Designing a helical minibinder against a Bacillaceae ABC transporter

The site on this target, an ABC transporter from Bacillaceae (possibly just one domain of it), mixes carboxylates with aromatic rings. A binder has to cover the rings while offering polar partners to the acidic groups, which are costly to strip of water. The structures and outcomes here are all computed, so any effect on binding is a plausible estimate rather than a measurement.

Target sequence: MVEQKLLNIFENWEAELDQNEWYFRESFEELTEGLSAEEAFNAIPKICSVILKLNNSFLIGETIDFLHEIYNVADTTEIHSFLHEHLDEIQKHINQYSDDFGKNAFNGFKELIRLY

Starting binder, 82 residues: MINLDSLSREQRLLLKRFAQRVVAAFKFIRRKARKRGNDDFEEVAELALSELGDDFELYAAYLGMSVDDLVEYVREKIEELQ

The predicted pose of the binder on its target:
């Protein structure tokens, strides 16, 4: 559900941003609206899966920032097992397809939650 | 003082992303600090800004802003959470 909703948000993102500069902020707020802390934590593997499907650097950066917001909704410092287990794969994908902004965002995210 | 009208659309979008990222980091750090009994807003805000220190130079360069102006903009976003 979260995965498909993110992909739908990204489908026509350039046109949507052309009409509304706040498109991503509003879309992400709507997506997190009504999520319990448990639902947000359980969404983490889906968000990681979206990162792995993207090869557009801007969208990868937006998704990394969304992952950070989801962790705050989850209200935990616990590292999700999927994220730890697939860290090398996710990092390799970001290294290959992201820009400096996305790479810095992910490094900051890893440091913040102490993901090694 | 930052003039947002001087930024391109792409620059404004990136600034919004960065501000959101800093606010998210602040909230995470504040949660950890409160678990340790620390509810000092200014101390937690400075810690959040320090954690992102190297990133300010990268973003400021792309946005055509001084580092000081970017820090001030982001600090204002954090202060909205007080």

The starting binder meets the target mainly through its first helix, with support from its second. Each trial mutates the parent sequence, meaning the best design so far, and only an improvement replaces it. Mutated residues always belong to the binder, and their partners are marked as the target's.

Trial 1 changes Arg9 to Phe and Arg17 to Asn. In the first helix, Arg9 forms a salt bridge with target Asp18, and Arg17 with target Asp65. Judged against the parent sequence, the variant's predicted hold is far looser. No reliable pose emerges, plausibly because both acids lose their positive partners.

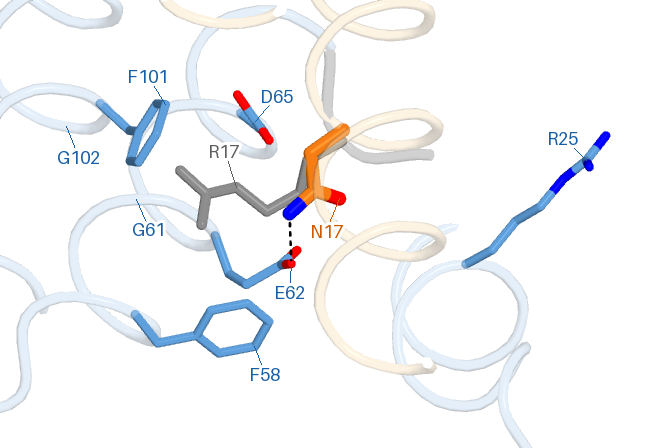
Arg17 to Asn near target Glu62 and Asp65, with the old side chain gray, the new one orange and target residues blue. Only one of the repeated predictions is pictured each time, with dashes for its possible hydrogen bonds; a bond that most other predictions lack is treated as absent in the text.

Trial 2 changes Arg9 to Gln, Arg17 to Pro, Arg21 to Gln and Phe28 to Ala. Besides the same salt bridges, this involves Arg21's hydrogen bond to the backbone of target Asn104 and Phe28's packing against target Thr77, Leu112 and Ile113. The bottom line is poorer predicted binding. The binder docks differently, with Ala28 against target Trp22 and the other new residues making no lasting contact. Lost charge and a helix-disrupting proline may both contribute.

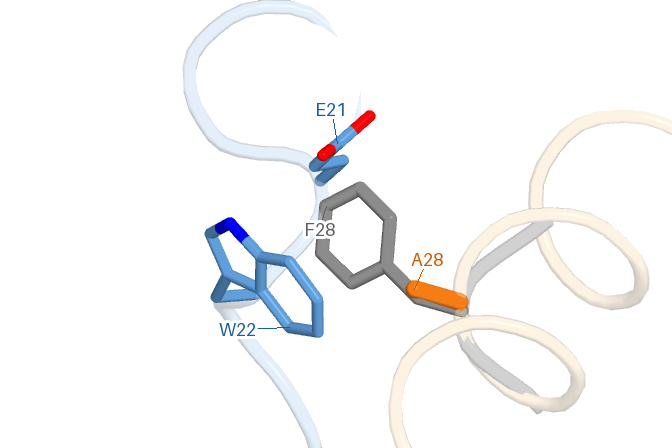
Phe28 to Ala near target Glu21 and Trp22, with the old binder overlaid on the new pose.

Trial 3 changes Leu14 to Phe and Arg17 to Tyr. Leu14 rests on target Phe101, while Arg17 lies across target Gly61 and Glu62 and pairs with Asp65. These mutations are predicted to leave a far poorer binder, with no dependable placement. Tyrosine cannot replace arginine's charge, though Phe14 may share responsibility.

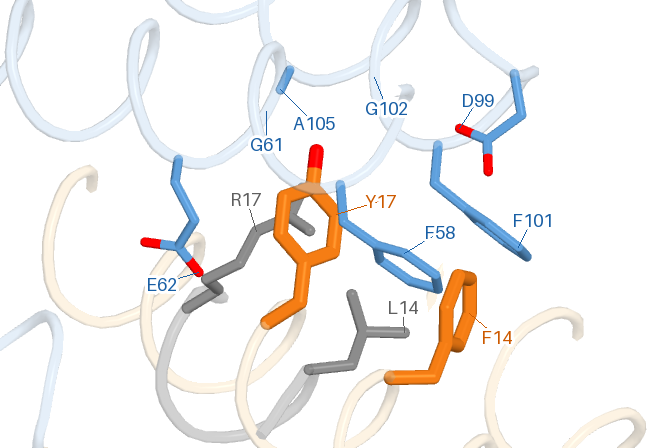
Arg17 to Tyr and Leu14 to Phe near target Phe58, Glu62 and Phe101.

Trial 4 changes Arg21 to Lys and Lys32 to Leu. Arg21 touches target Asn104 and Ala105, and Lys32 lies against target Thr77, near the like charge of Arg114. The variant's predicted hold is far firmer, and it becomes the parent sequence. The pose shifts: Lys21 pairs with target Asp65, Leu32 has no stable partner, and Arg9 gains a salt bridge to target Glu14, although binder Arg12 loses its bridge to target Glu21. New charge pairing and relieved repulsion could both help.

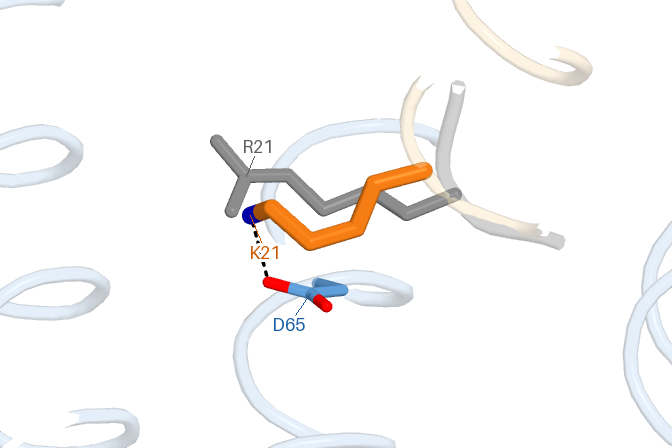
Arg21 to Lys beside target Asp65, with the old binder overlaid on the new pose.

Trial 5 changes Leu13 to Ser, Lys21 to Trp, Tyr62 to Lys and Lys77 to Arg. Leu13 touches target Trp13 and Phe58, and Lys21 pairs with target Asp65. Tyr62, in the second helix, contacts target Asp100 and Phe101, while Lys77, in the third, contacts target Glu21 and Trp22. The result is much poorer predicted binding and no trustworthy pose. Giving up hydrophobic packing and a salt bridge together is probably too costly.

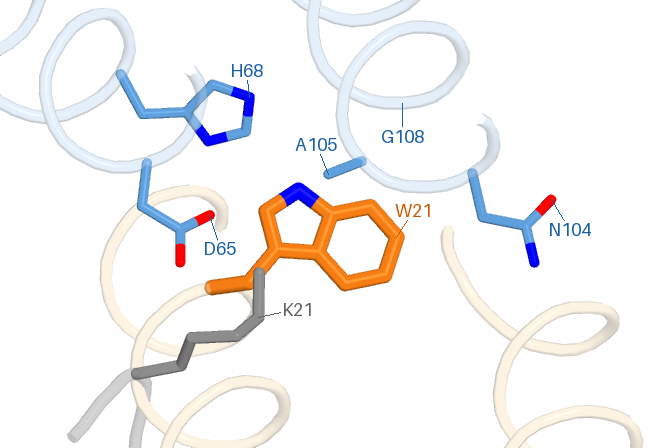
Lys21 to Trp near target Asp65, His68 and Asn104.

Trial 6 changes Arg17 to Glu, Ala19 to Val, Gln20 to Phe and Leu58 to Ile. Arg17 pairs with target Asp65, Ala19 touches target Trp22, Gln20 hydrogen-bonds to the backbone of target Arg25, and Leu58 rests on target Phe101 and Asn104. The set is predicted to make a far weaker binder, whose position is unresolved. Charge reversal beside target Glu62 and Asp65 is one likely cause.

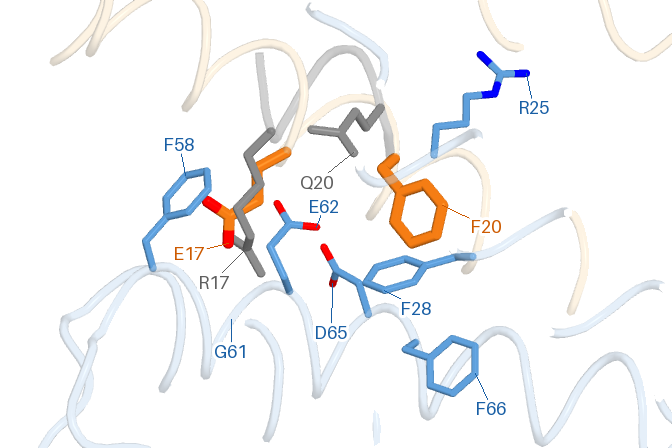
Arg17 to Glu and Gln20 to Phe near target Arg25, Glu62 and Asp65.

Trial 7 changes Arg9 to Thr, Leu14 to Arg, Phe28 to His and Leu58 to Val. Arg9 bridges target Glu14 and Asp18, both leucines touch target Phe101, and Phe28 meets target Asn72. The variant's modelled grip is far looser, and no convincing complex forms. Losing Arg9's charge while disturbing the hydrophobic cover on that ring could explain it.

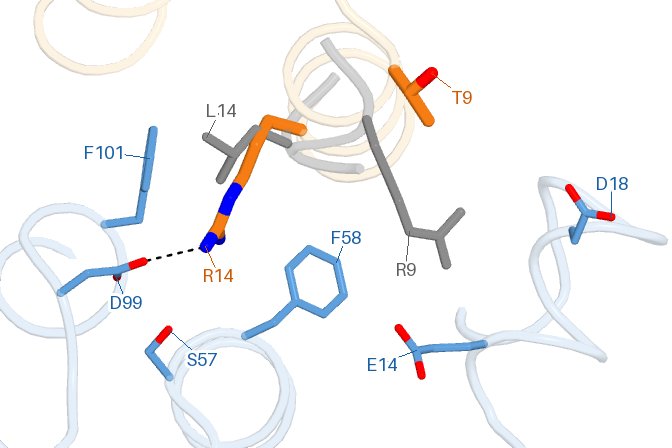
Leu14 to Arg and Arg9 to Thr near target Glu14, Asp18 and Phe101.

Trial 8 changes Leu13 to Phe and Phe28 to His. Leu13 lies against target Trp13 and Phe58, and Phe28 against target Asn72. The bottom line is improved predicted binding, so both mutations enter the parent sequence. Phe13 keeps the aromatic contacts and also reaches target Glu14, Leu17 and Asp18, while His28 stays on target Asn72. Binder Gln20 gains hydrogen bonds to target Arg25 and Glu62. Fuller packing may help, but neither mutation is tested alone.

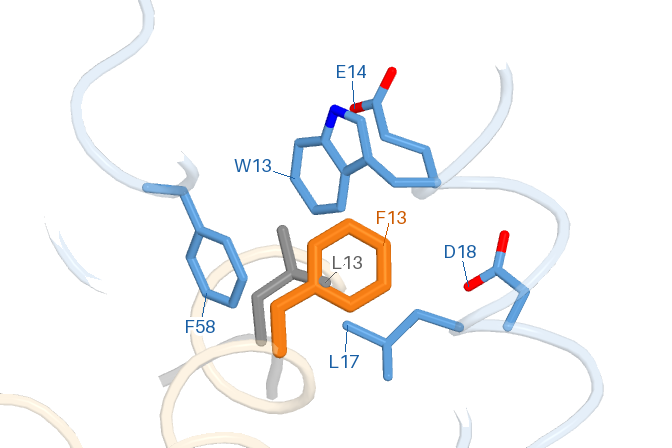
Leu13 to Phe among target Trp13, Leu17 and Phe58.

Trial 9 changes Arg17 to Ile and Ala24 to Gly. Arg17 hydrogen-bonds to the backbone of target Gly61 and pairs with Asp65, whereas Ala24 only grazes the target. The pair is predicted to leave a poorer binder. Ile17 packs against target Phe24, Phe58 and Glu62 but makes neither polar link. Packing seems an inadequate substitute, and glycine may also loosen the helix.

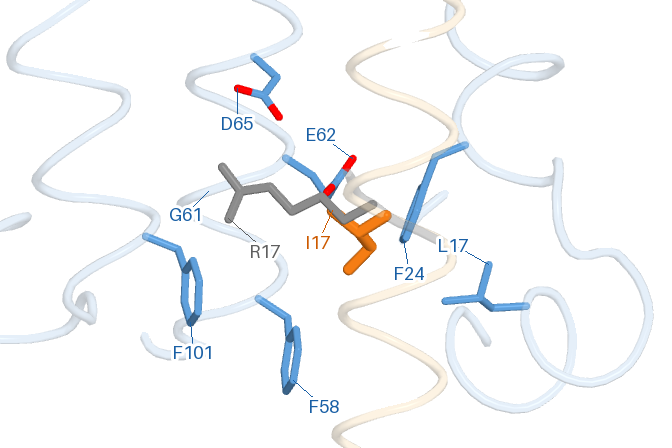
Arg17 to Ile near target Phe24, Phe58, Glu62 and Asp65.

Trial 10 changes Phe13 to Ala, Ala19 to Phe, Ala24 to Leu and Asp55 to Pro. Phe13 covers the patch around target Trp13, Ala19 touches target Trp22, Ala24 is marginal, and Asp55 hydrogen-bonds to target Asn104. The variant's predicted hold is far looser, without a credible pose. Uncovering the patch, adding bulk and putting proline in the second helix are all possible causes.

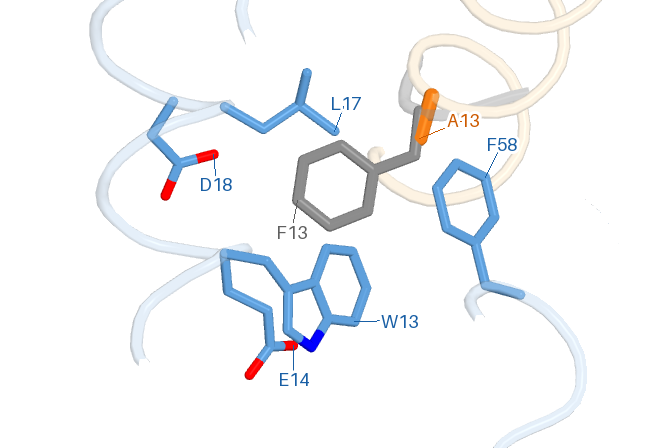
Phe13 to Ala near target Trp13, Leu17 and Phe58.

Trial 11 changes Arg17 to Asp and His28 to Leu. Arg17 pairs with target Asp65, and His28 rests on target Asn72. The outcome is poorer predicted binding. Leu28 keeps its contact, but Asp17, while touching target Phe58, sits close to the negative charges of Glu62 and Asp65. Repulsion in place of attraction is the likeliest explanation.

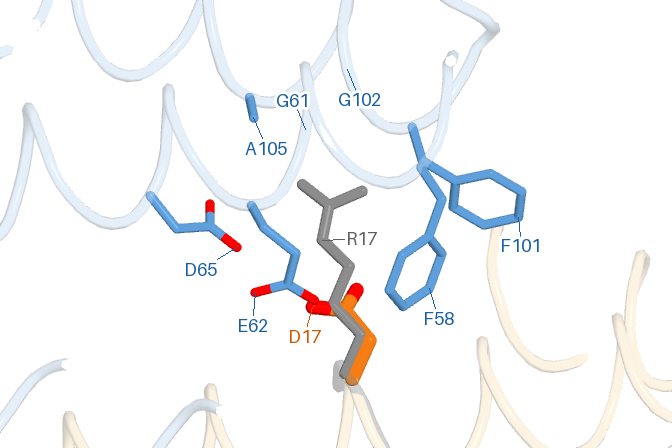
Arg17 to Asp near target Phe58, Glu62 and Asp65.

Trial 12 changes Arg9 to Lys, Phe13 to Arg, Gln20 to Asp and Val23 to Ala. Arg9 and Phe13 share the region around target Glu14 and Asp18, Gln20 hydrogen-bonds to target Arg25 and Glu62, and Val23 touches target Trp22 and Arg25. These mutations are predicted to leave a far poorer binder. Lys9 pairs only with target Asp18, while Arg13 bridges both acids and retains much of the packing. Asp20 loses the hydrogen bonds and Ala23 scarcely reaches the target, suggesting that the damage lies there.

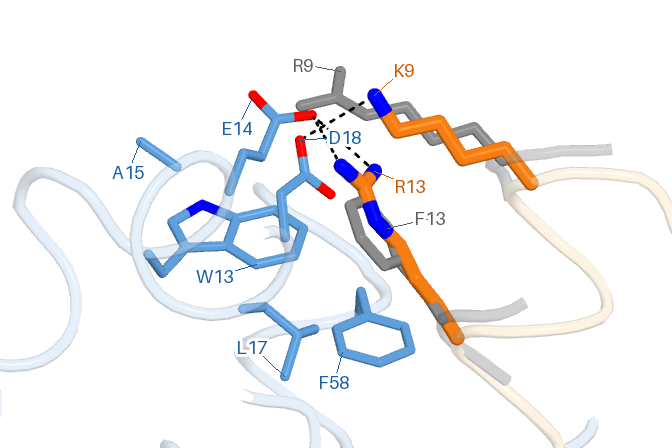
Phe13 to Arg and Arg9 to Lys near target Trp13, Glu14 and Asp18.

Trial 13 changes Leu14 to Tyr, Ala19 to Gln, Gln20 to His and Ala25 to Arg. Leu14 touches target Phe58 and Phe101, Ala19 touches target Trp22, Gln20 bonds to target Arg25 and Glu62, and Ala25 has no regular partner. The variant's predicted hold is firmer, and it becomes the parent sequence. Tyr14 and Gln19 add hydrogen bonds to target Asp99 and Glu21, respectively. His20 preserves the polar links and extends its packing to target Trp22 and Phe28, while binder Arg25 only brushes target His68. Adding contacts while keeping most old ones probably helps, though the credit cannot be divided.

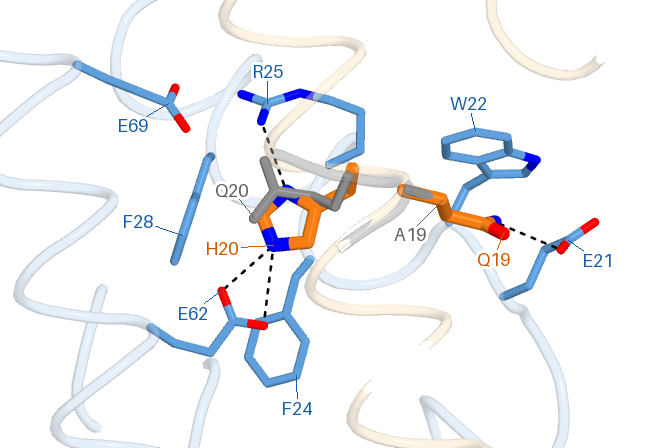
Gln20 to His and Ala19 to Gln near target Glu21, Trp22, Arg25 and Glu62.

Trial 14 changes Arg9 to Lys, Phe13 to Arg, Ala61 to Asp and Tyr62 to Phe. Arg9 bridges target Glu14 and Asp18 beside Phe13's patch, Ala61 makes no steady contact, and Tyr62 rests on target Phe101. On balance, predicted binding is about the same, so the parent sequence stays. Lys9 hardly reaches the target, but Arg13 takes over its salt bridges, apparently compensating. Asp61 stays clear and Phe62 keeps the ring contact. This supports blaming positions 20 and 23 in trial 12, although the parent differs.

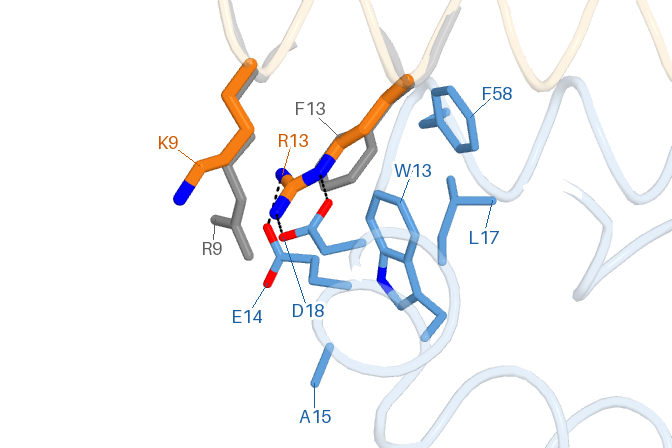
Phe13 to Arg and Arg9 to Lys beside target Glu14, Asp18 and Phe58.

Trial 15 changes Phe13 to Leu, His20 to Asn, Leu49 to Phe and Tyr62 to Phe. Phe13 covers the patch around target Trp13, His20 bonds to target Arg25 and Glu62, Leu49 has no steady partner, and Tyr62 touches target Phe101. The set is predicted to leave binding roughly unchanged. Leu13 and Asn20 pack less widely, but Asn20 retains the hydrogen bonds, which may matter more than the ring. Phe49 stays clear of the target, and Phe62 packs as tyrosine did.

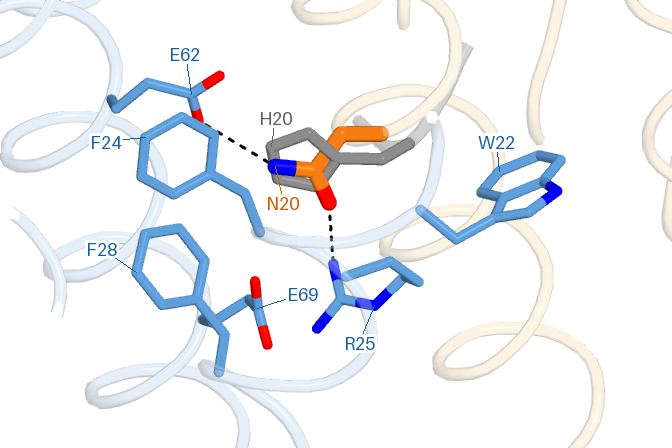
His20 to Asn near target Phe24, Arg25 and Glu62.

Trial 16 changes Tyr14 to Met and Leu58 to Ile. Both old residues touch target Phe101, and Tyr14 also hydrogen-bonds to target Asp99. The variant's predicted hold is neither appreciably firmer nor looser. Met14 still covers target Phe58 and Phe101, and Ile58 stays on target Phe101 and Asn104, so the lost hydrogen bond looks dispensable.

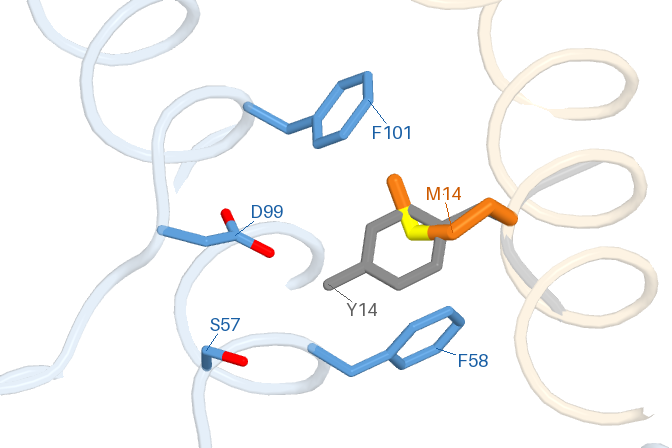
Tyr14 to Met near target Phe58, Asp99 and Phe101.

Trial 17 changes Phe13 to Ile and Leu58 to Asn. Phe13 spans target Trp13 to Phe58, and Leu58 touches target Asp100, Phe101 and Asn104. The bottom line is little change in predicted binding. Ile13 keeps target Trp13, Leu17 and Phe58 covered. Asn58 makes only glancing contact and binder Asp55 loses its hydrogen bond, suggesting that this edge contributes modestly.

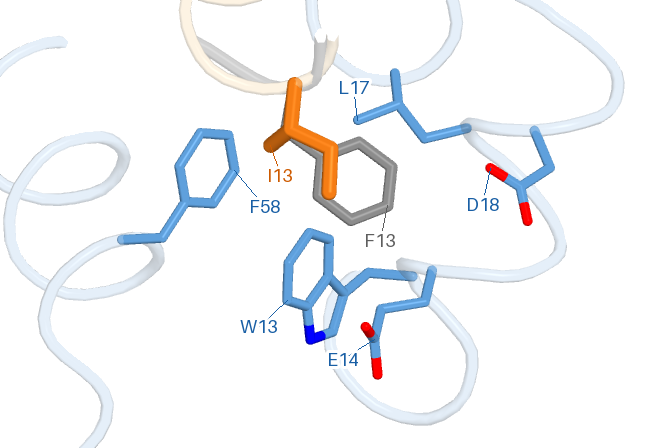
Phe13 to Ile among target Trp13, Leu17 and Phe58.

Trial 18 changes Arg9 to Leu, Lys16 to Gln, Leu58 to Ile and Tyr73 to Lys. Arg9 bridges target Glu14 and Asp18, Lys16 hydrogen-bonds to the backbone of target Leu17, Leu58 rests on target Phe101, and Tyr73 grazes target Glu21. These mutations are predicted to leave a poorer binder. Leu9 forms no salt bridges, Gln16 packs without the hydrogen bond, Lys73 finds no partner, and binder Gln19 loses its bond to target Glu21. Since Ile58 packs as in trial 16, the polar losses are the likelier cause.

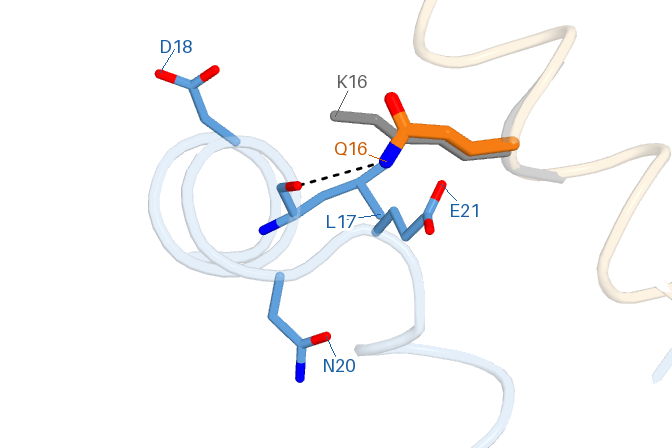
Lys16 to Gln near target Leu17, Asp18 and Glu21.

The best design is the trial 13 variant, which carries the mutations of trials 4, 8 and 13. It has a confidently modelled interface and is predicted to bind far better than the starting binder.

Final sequence: MINLDSLSREQRFYLKRFQHKVVARFKHIRRLARKRGNDDFEEVAELALSELGDDFELYAAYLGMSVDDLVEYVREKIEELQ

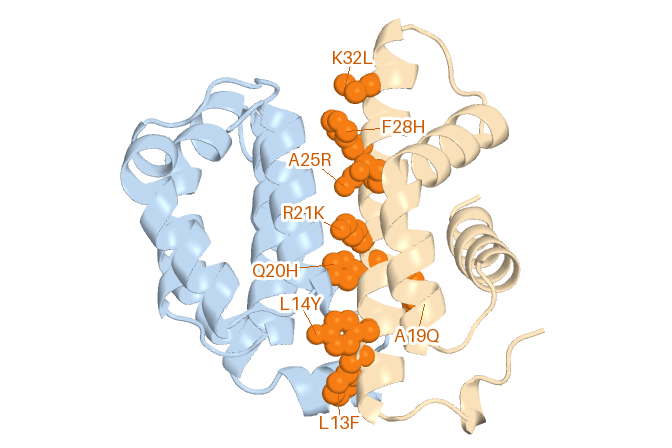
The whole final complex, with the target pale blue, the binder pale orange and side chains that differ from the start as orange spheres.

The predictions favor a first helix that presents positive charge to the target's acids: Arg17 and Lys21 toward target Asp65, an arginine at position 9 or 13 toward target Glu14 and Asp18, and Lys16 beside target Leu17 and Glu21. Every variant replacing Arg17 fares worse, although all carry other mutations too.

Between these charges, the models favor a substantial side chain at position 13 (Phe, Leu, Ile or Arg) against target Trp13 and Phe58, and a largely hydrophobic one at 14 (Tyr or Met) against target Phe58 and Phe101. Position 20 suits a neutral hydrogen-bonding residue (His, Gln or Asn) for target Arg25 and Glu62, with Val23 packing alongside. In the second helix, position 62 accepts Tyr or Phe, and 58 is fairly permissive. The predictions argue against acids at 17 or 20, very small residues at 13, prolines within the contacting helices, and removing a salt bridge without supplying another.